# Nanobody variants against a ribonuclease P protein

A cysteine on a helix, small and fairly hydrophobic, marks this site on the ribonuclease P protein component from Actinomycetota. The site takes in that helix, a neighbouring helical stretch and adjoining loops, and the binder is a nanobody. All structures and binding outcomes here are computed, and none has been measured.

Target sequence: MLTASNRLRSSAEFTATTRNGFRVAKTHLVAHFHLPSGASGPAKVGFTVSSAVGGSVVRHRVTRQLRAGCQGLVADLPAGSRLVVRALPAAAQASTSDLQDELRAVVCAVIAKSTAQ

Starting nanobody: ELQLVESGGGLVQAGGSLTVSCAASGFAVSNYLMGWSRQAPGKERELVAGIFLSGSTEYADTVKGRFTISRDNAKNTLYLQMNSLKPEDTAMYYCARWPNRRDTDESAYVYWGQGTQVTVSG

Here is the predicted structure of the unmutated complex.
Amino acid sequence: MLTASNRLRSSAEFTATTRNGFRVAKTHLVAHFHLPSGASGPAKVGFTVSSAVGGSVVRHRVTRQLRAGCQGLVADLPAGSRLVVRALPAAAQASTSDLQDELRAVVCAVIAKSTAQ
Amino acid sequence: ELQLVESGGGLVQAGGSLTVSCAASGFAVSNYLMGWSRQAPGKERELVAGIFLSGSTEYADTVKGRFTISRDNAKNTLYLQMNSLKPEDTAMYYCARWPNRRDTDESAYVYWGQGTQVTVSG
Repeated sequence: MLTASNRLRSSAEFTATTRNGFRVAKTHLVAHFHLPSGASGPAKVGFTVSSAVGGSVVRHRVTRQLRAGCQGLVADLPAGSRLVVRALPAAAQASTSDLQDELRAVVCAVIAKSTAQ
Repeated sequence: ELQLVESGGGLVQAGGSLTVSCAASGFAVSNYLMGWSRQAPGKERELVAGIFLSGSTEYADTVKGRFTISRDNAKNTLYLQMNSLKPEDTAMYYCARWPNRRDTDESAYVYWGQGTQVTVSG
């Protein structure tokens, strides 16, 4: 599980990350990644799992799967960075390993995209 | 001092194989997201492969199944094994270290090597 220091908290933080960040989409997930100028402190991660993914039980399962996957990746994220991971409807049908593989792929891609320039 | 030095590039025929390597100094490769990017003339630099702190790997779709990234922590060296090479793989290949929480200084820079040229003929 992600610690509180690594969690995005407010809708303003989610919105800023999705508006200003680099975006990569895959079959099950969309990632937004932003490294604000002058930002410091721990990387923060947030998740969006809407009703389009399914009912309450499905959404909670997908959220737990994504949080567990990101716990293993937070050390790879730059200090001060913000990551928002949105589950697409197909995530409801994905295995844990499929989501974790895809999470690594989107994280790697957005970090590379944000720092290539 | 922090350095990334690529080597092993060269000319190879289509369908051939080549391994490029990146010797790192000034930091441990196991502590960072490391990777290979490439840049062909007139194109933007693109990520080819990455290896996470955990050792898990990721690849660009264009190279999946043909390329393998690895690292040797004892030698502090990153490798890219390239098989079934195509003319489209012709590019300058760069080793990269992405910033993470260990870089608590204000500079969140990607560190790049000088690159090694891979040219695939045919």

Numbering runs sequentially along each chain, without an antibody scheme. Each candidate makes its swaps in the baseline, the best nanobody so far.

## 1. Candidate W98Y

Problem: What does W98Y, a smaller aromatic side chain in CDR3, do to binding?

Solution: It is predicted to strengthen binding. Binder Trp98 lies against target Ile111 and Ala112, and Tyr98 keeps the same partners. A single ring may fit this hydrophobic helix surface more comfortably, though the contacts alone do not explain the gain. This candidate becomes the baseline.

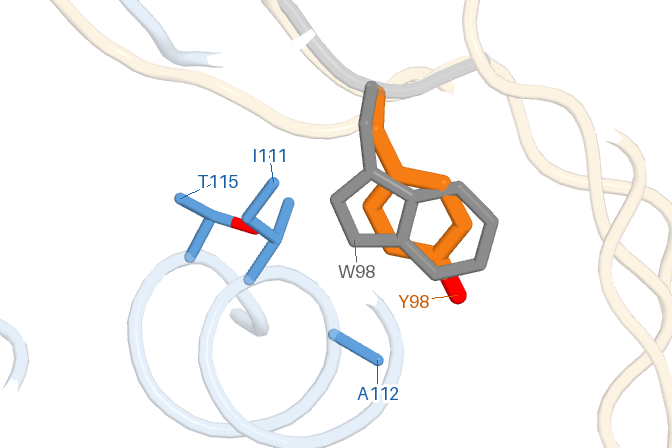
W98Y is shown with the old side chain in gray, the new one in orange, and target Ile111, Ala112 and Thr115 in blue. Only one of the repeated predictions is pictured each time, with dashes for its possible hydrogen bonds; the description keeps to bonds found in a majority of the models.

## 2. Candidate L33G

Problem: L33G removes a CDR1 side chain. What follows?

Solution: The candidate is predicted to bind far worse. Binder Leu33 meets target Ile111, pairing two branched hydrocarbons, whereas the glycine variant cannot be placed reliably on the target. Glycine probably leaves a hydrophobic gap and may loosen the loop. Leu33 stays.

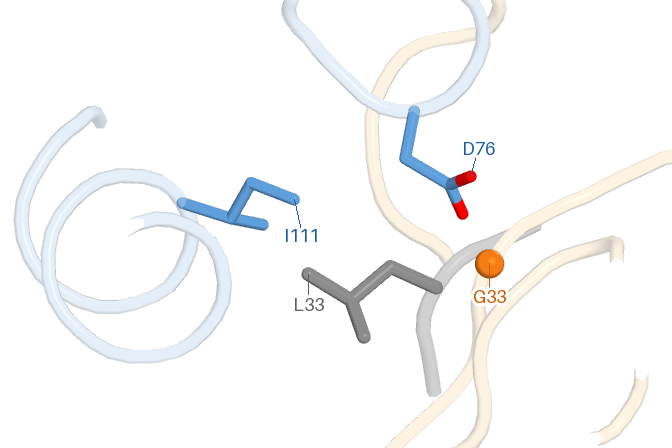
L33G is shown with target Asp76 and Ile111.

## 3. Candidate S56Y and N100I

Problem: How does the nanobody fare with S56Y in CDR2 and N100I in CDR3?

Solution: The pair brings a large predicted loss. In the baseline, binder Ser56 grazes target Arg104, and binder Asn100 rests against target Asp76. No dependable bound arrangement emerges afterwards. Isoleucine may be a poor replacement for a polar amide beside a carboxylate, but the swaps cannot be judged separately. Neither is kept.

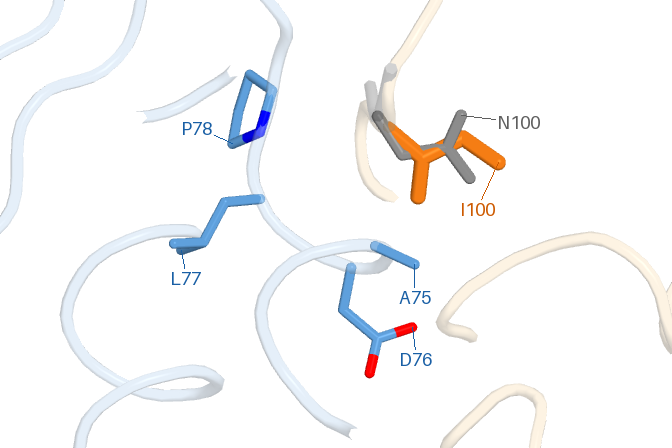
N100I appears with target Ala75, Asp76, Leu77 and Pro78.

## 4. Candidate N100Y

Problem: What happens when N100Y alone puts a hydroxyl-bearing ring in CDR3?

Solution: The swap is predicted to weaken binding greatly. Binder Asn100 offers target Asp76 a compact polar neighbour, and with tyrosine the nanobody's placement becomes uncertain. A hydroxyl at the end of a ring apparently cannot stand in for the short amide. Asn100 remains.

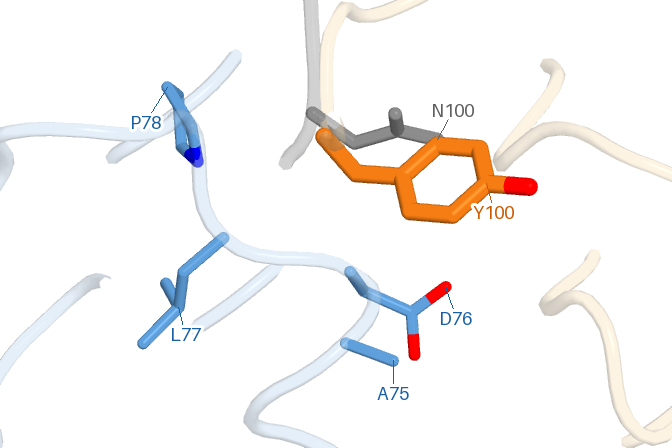
N100Y is drawn with target Ala75, Asp76, Leu77 and Pro78.

## 5. Candidate L53D

Problem: L53D gives CDR2 a negative charge. How does binding respond?

Solution: The predicted loss is large. Binder Leu53 touches target Ala75 and Asp76, and its backbone hydrogen-bonds to Asp76. The aspartate variant yields no trustworthy complex, plausibly because it gives up hydrophobic contact and brings two carboxylates together. The baseline holds.

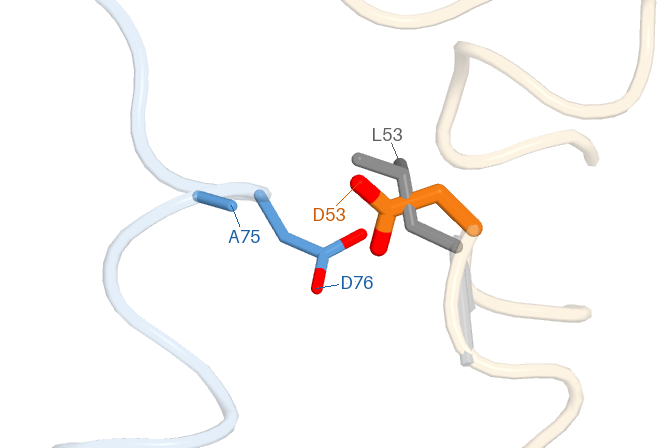
L53D, with the variant laid onto the earlier design's pose, is shown beside target Ala75 and Asp76.

## 6. Candidate P99N

Problem: What comes of P99N, which replaces a CDR3 proline with a more flexible, polar residue?

Solution: This candidate is predicted to bind worse. Binder Pro99 touches target Pro78 and Thr115, while Asn99 finds no lasting partner, and the nanobody shifts.

Binder Tyr98 trades target Ala112 for Thr115, binder Asn100 gains a hydrogen bond to the backbone of target Ala75, and binder Tyr109 reaches target Pro78. Meanwhile, binder Arg101 loses its contact with target Ala75 and its backbone hydrogen bond with target Leu77. Proline probably holds the loop in a suitable shape, and it is retained.

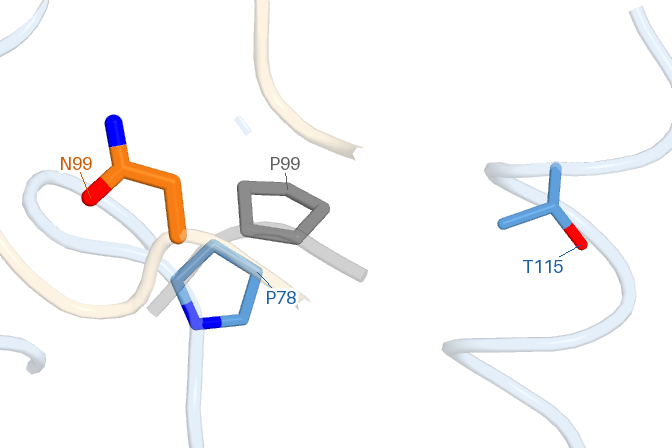
P99N is shown with target Pro78 and Thr115.

## 7. Candidate E106L

Problem: E106L exchanges a CDR3 acid for a hydrocarbon. What is the effect?

Solution: Predicted binding is about the same. Binder Glu106 only brushes target Gly38, and Leu106 makes no persistent contact. A hydrophobic side chain presumably adds little without a surface to cover. The baseline keeps Glu106.

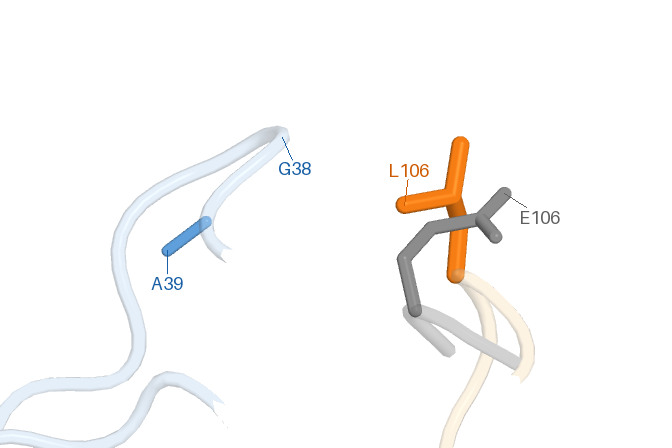
E106L appears with target Gly38 and Ala39.

## 8. Candidate Y109F

Problem: How does removing a CDR3 hydroxyl through Y109F affect binding?

Solution: The prediction is essentially unchanged. Neither Tyr109 nor Phe109 of the binder engages the target consistently, so the hydroxyl seems to have no interface role. The swap is not carried forward.

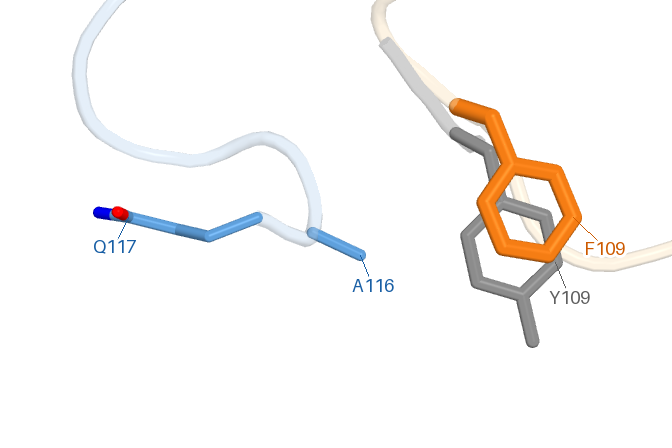
Y109F is drawn with target Ala116 and Gln117.

## 9. Candidate Y98L

Problem: Y98L replaces a CDR3 ring with a branched aliphatic side chain. What results?

Solution: The swap is predicted to weaken binding sharply. Binder Tyr98 covers target Ile111 and Ala112, but the leucine variant has no reliable placement. Since tryptophan also makes those contacts, this patch seems to suit a broad, flat side chain more than hydrophobicity alone. Tyr98 stays.

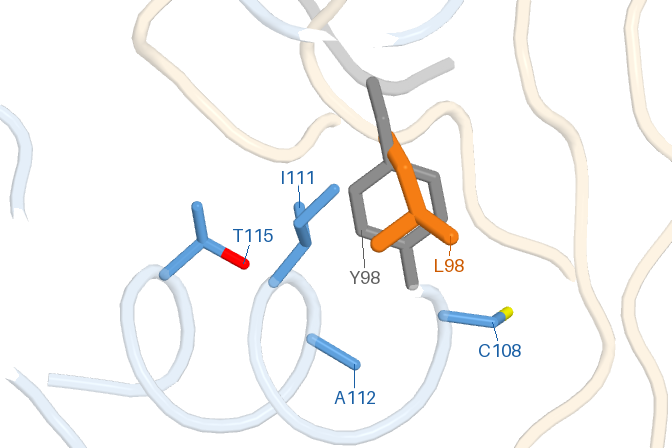
Y98L is shown with target Cys108, Ile111, Ala112 and Thr115.

## 10. Candidate N100W

Problem: What does N100W do by bringing the largest side chain into CDR3?

Solution: It gives a predicted loss. Binder Asn100 sits against target Asp76, whereas the tryptophan complex is too uncertain to describe. The loss is milder than with tyrosine, so size alone cannot explain the order, although both results suggest that the short amide suits this spot. Asn100 is kept.

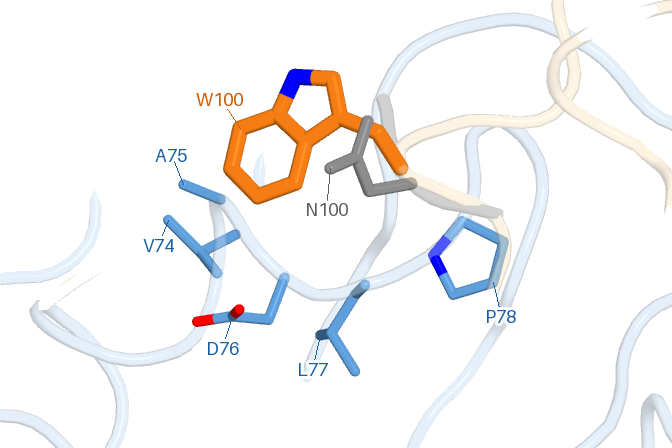
N100W, overlaid on the earlier design's pose, appears with target Val74 through Pro78.

## 11. Candidate L53I and Y109K

Problem: L53I moves a side-chain branch in CDR2, and Y109K adds a positive charge to CDR3. How does the pair fare?

Solution: The candidate is predicted to bind better. Like leucine, binder Ile53 touches target Ala75 and Asp76 and hydrogen-bonds to Asp76 through its backbone. Binder position 109 has no regular target partner before or after. Isoleucine might steady the backbone, or lysine might act through overall charge, but the unchanged contacts credit neither. Both swaps enter the baseline.

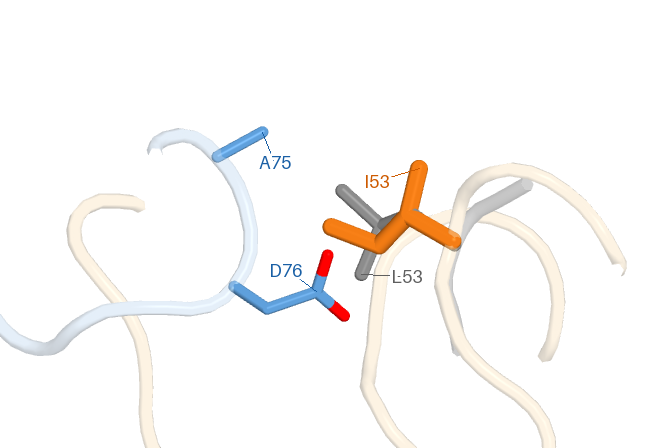
L53I is shown with target Ala75 and Asp76.

## 12. Candidate S56R and R101Y

Problem: What happens when S56R adds an arginine to CDR2 while R101Y removes one from CDR3?

Solution: Predicted binding stays roughly level. Binder Arg56 touches target Arg104, as serine does, but brings like charges close. Binder Tyr101 loses arginine's contact with target Ala79 while keeping Ala75 and the backbone-to-backbone hydrogen bond with Leu77, which involves no side-chain atoms. The effects may be small or may cancel. Neither swap is adopted.

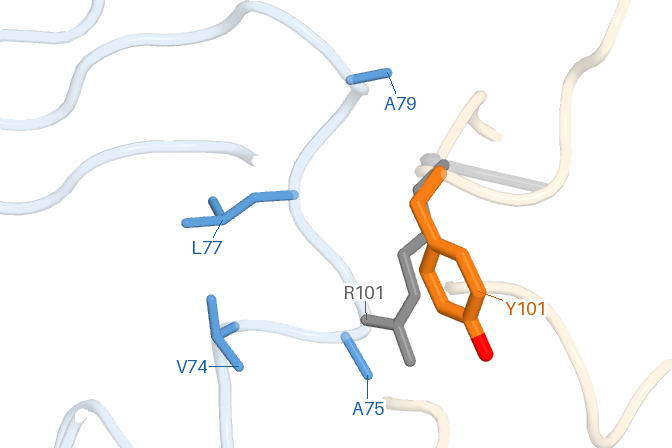
R101Y is drawn with target Val74, Ala75, Leu77 and Ala79.

## 13. Candidate G50H and Y98F

Problem: G50H adds a ring to CDR2, and Y98F takes a hydroxyl from CDR3. What is the outcome?

Solution: Together they bring a large predicted loss. Binder Gly50 just reaches target Cys108, and binder Tyr98 lies against target Ile111 and Ala112. The variant lacks a credible bound position. Histidine may crowd the cysteine, the hydroxyl may matter, or both. The baseline stands.

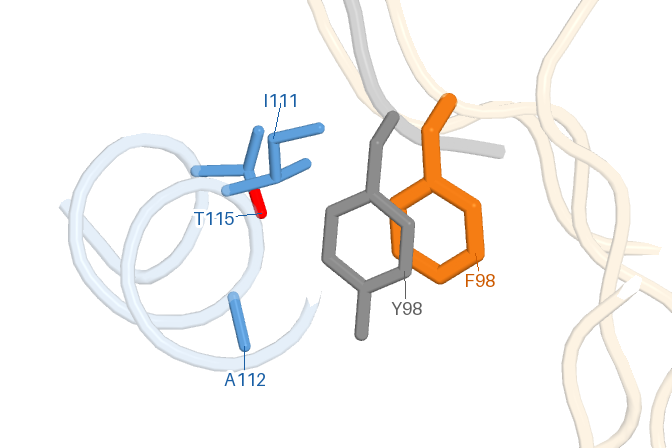
Y98F appears with target Ile111, Ala112 and Thr115.

## 14. Candidate F52Q and R101L

Problem: How does binding change with a polar swap in CDR2, F52Q, and a hydrophobic one in CDR3, R101L?

Solution: This nanobody is predicted to bind far worse. Binder Phe52 spans target Leu73, Asp76, Arg104 and Cys108, while binder Arg101 meets target Ala75, Ala79 and the Leu77 backbone. The new complex cannot be modelled with confidence. Losing a ring that bridges both helices is a plausible cause, though this pair does not isolate it. Both swaps are dropped.

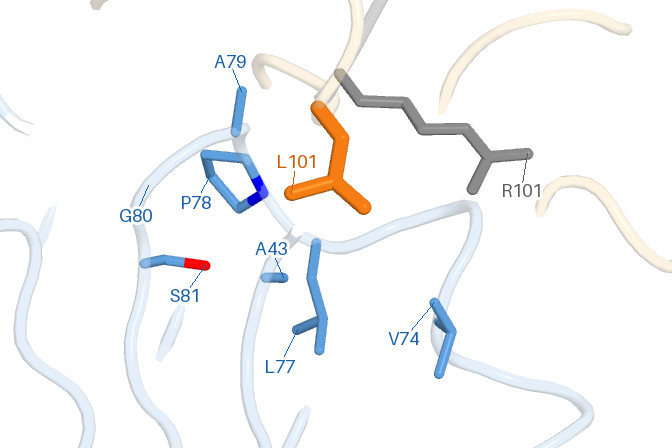
R101L, superimposed on the earlier design's pose, is shown with target residues including Val74, Leu77, Pro78 and Ala79.

## 15. Candidate G50E and R101K

Problem: G50E puts an acid in CDR2, and R101K exchanges one CDR3 base for another. What follows?

Solution: The pair is predicted to weaken binding greatly. The baseline has binder Gly50 skimming target Cys108 and binder Arg101 hydrogen-bonded to the backbone of target Leu77, but the variant's placement is unresolved. Because lysine preserves the charge, glutamate near the cysteine is the likelier cause, although unproven. Neither swap is kept.

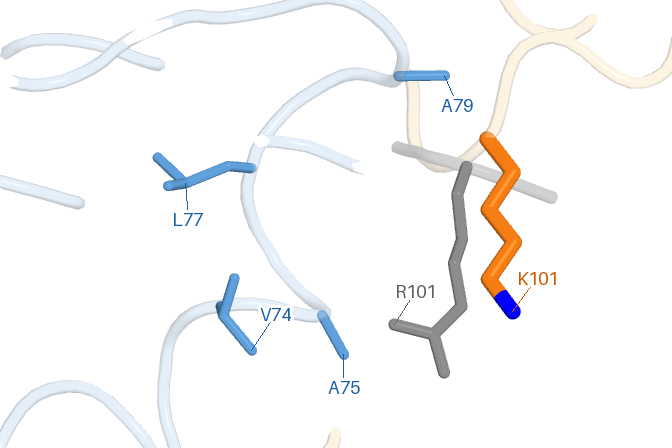
R101K is shown with target Val74, Ala75, Leu77 and Ala79.

## 16. Candidate I53K and Y98F

Problem: What results from pairing Y98F with I53K, a positive charge in CDR2?

Solution: A large predicted loss follows. Binder Ile53 contacts target Ala75 and Asp76, and binder Tyr98 contacts target Ile111 and Ala112. Although lysine could in principle attract the aspartate, no convincing complex emerges. Both candidates containing Y98F fare badly, which casts suspicion on it, but each carries another swap. The baseline is unchanged.

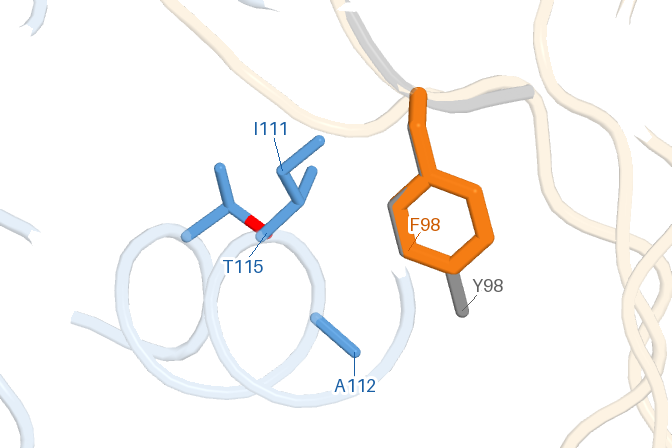
Y98F is drawn beside target Ile111, Ala112 and Thr115.

## 17. Candidate I53Y

Problem: I53Y places another aromatic ring in CDR2. How does it fare?

Solution: The candidate is predicted to bind worse. Binder Tyr53 keeps target Ala75 and the backbone hydrogen bond to Asp76, but no longer nestles against that aspartate. Binder Leu33 now touches target Asp76 and hydrogen-bonds to it through the backbone, and binder Pro99 gains target Pro78. These additions apparently do not make up for the fit of a compact aliphatic residue. Ile53 remains.

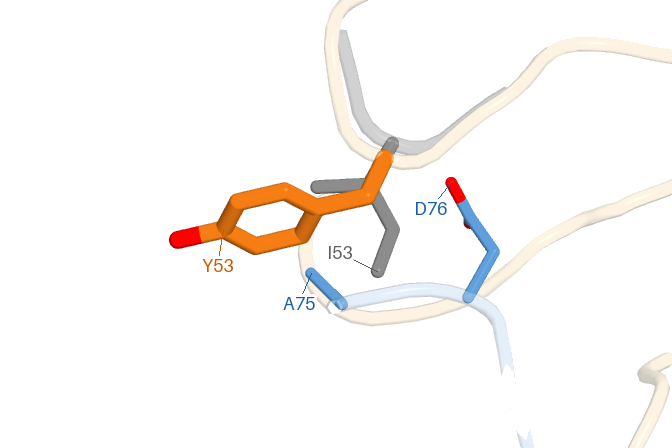
I53Y appears with target Ala75 and Asp76.

## 18. Candidate F52M

Problem: What does F52M do by exchanging a CDR2 ring for a flexible hydrophobic chain?

Solution: It is predicted to weaken binding. Binder Met52 still reaches target Leu73, Asp76, Arg104 and Cys108. Elsewhere, binder Ala108 gains target Leu35, while binder Tyr98 loses target Ile111. The rigid ring may fill its space better and help keep CDR3 seated. Phe52 stays.

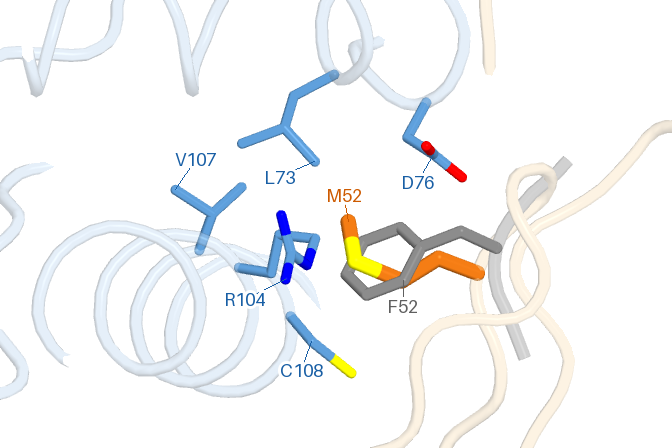
F52M is shown with target Leu73, Asp76, Arg104, Val107 and Cys108.

## 19. Candidate R101G

Problem: R101G removes a long, charged side chain from CDR3. What is the effect?

Solution: The swap gives a predicted gain. Binder Arg101 touches target Ala75 and Ala79 and shares a backbone hydrogen bond with Leu77, whereas Gly101 only grazes target Leu77, Pro78 and Ala79. The contacts do not explain the improvement, though glycine may let the loop turn with less strain. It joins the baseline.

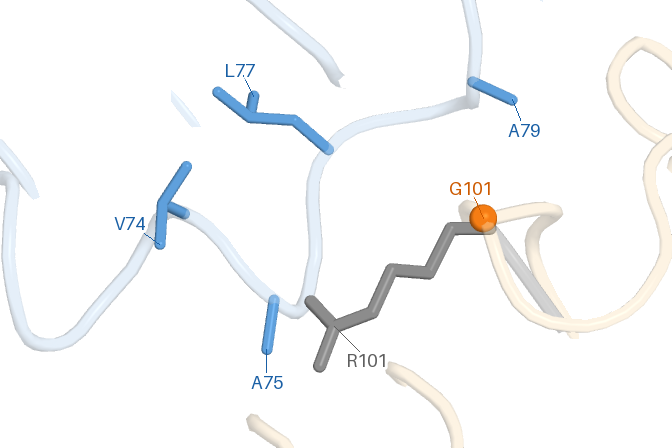
R101G is drawn with target Val74, Ala75, Leu77 and Ala79.

## The resulting nanobody

The best design carries L53I, W98Y, R101G and Y109K. It is predicted to bind far better than the start, with moderate confidence in the modelled interface.

Final sequence: ELQLVESGGGLVQAGGSLTVSCAASGFAVSNYLMGWSRQAPGKERELVAGIFISGSTEYADTVKGRFTISRDNAKNTLYLQMNSLKPEDTAMYYCARYPNGRDTDESAKVYWGQGTQVTVSG

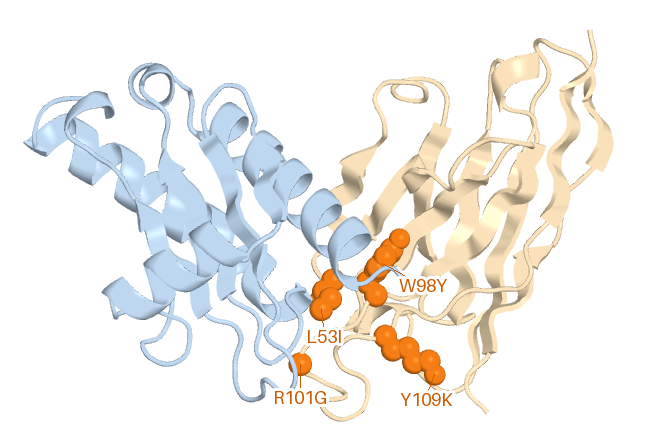
The whole final complex shows the target in pale blue, the binder in pale orange, and the side chains that differ from the start as orange spheres.

## What this target wants

The predictions favor hydrophobic cover along the cysteine-bearing helix. Binder Leu33 meets target Ile111, an aromatic residue at binder position 98, preferably tyrosine, covers target Ile111 and Ala112, and binder Pro99 and Val110 meet target Thr115. Binder Glu58 also rests against target Ala105 and Cys108, although it and Val110 are never varied.

Around target Asp76, the predictions favor the binder's Phe52 ring bridging the helices, a branched aliphatic residue at 53 with its backbone hydrogen bond, and the short amide of Asn100. Glycine is preferred at binder position 101, while 106 and 109 offer little direct contact.

In the binder, the predictions argue against stripping Leu33, replacing Pro99 with asparagine, losing the ring at 52 or 98, putting an acid or a ring at 53, and placing aromatics at 100. Larger residues at 50, lysine at 53 and phenylalanine at 98 also look risky, but that evidence comes only from paired swaps.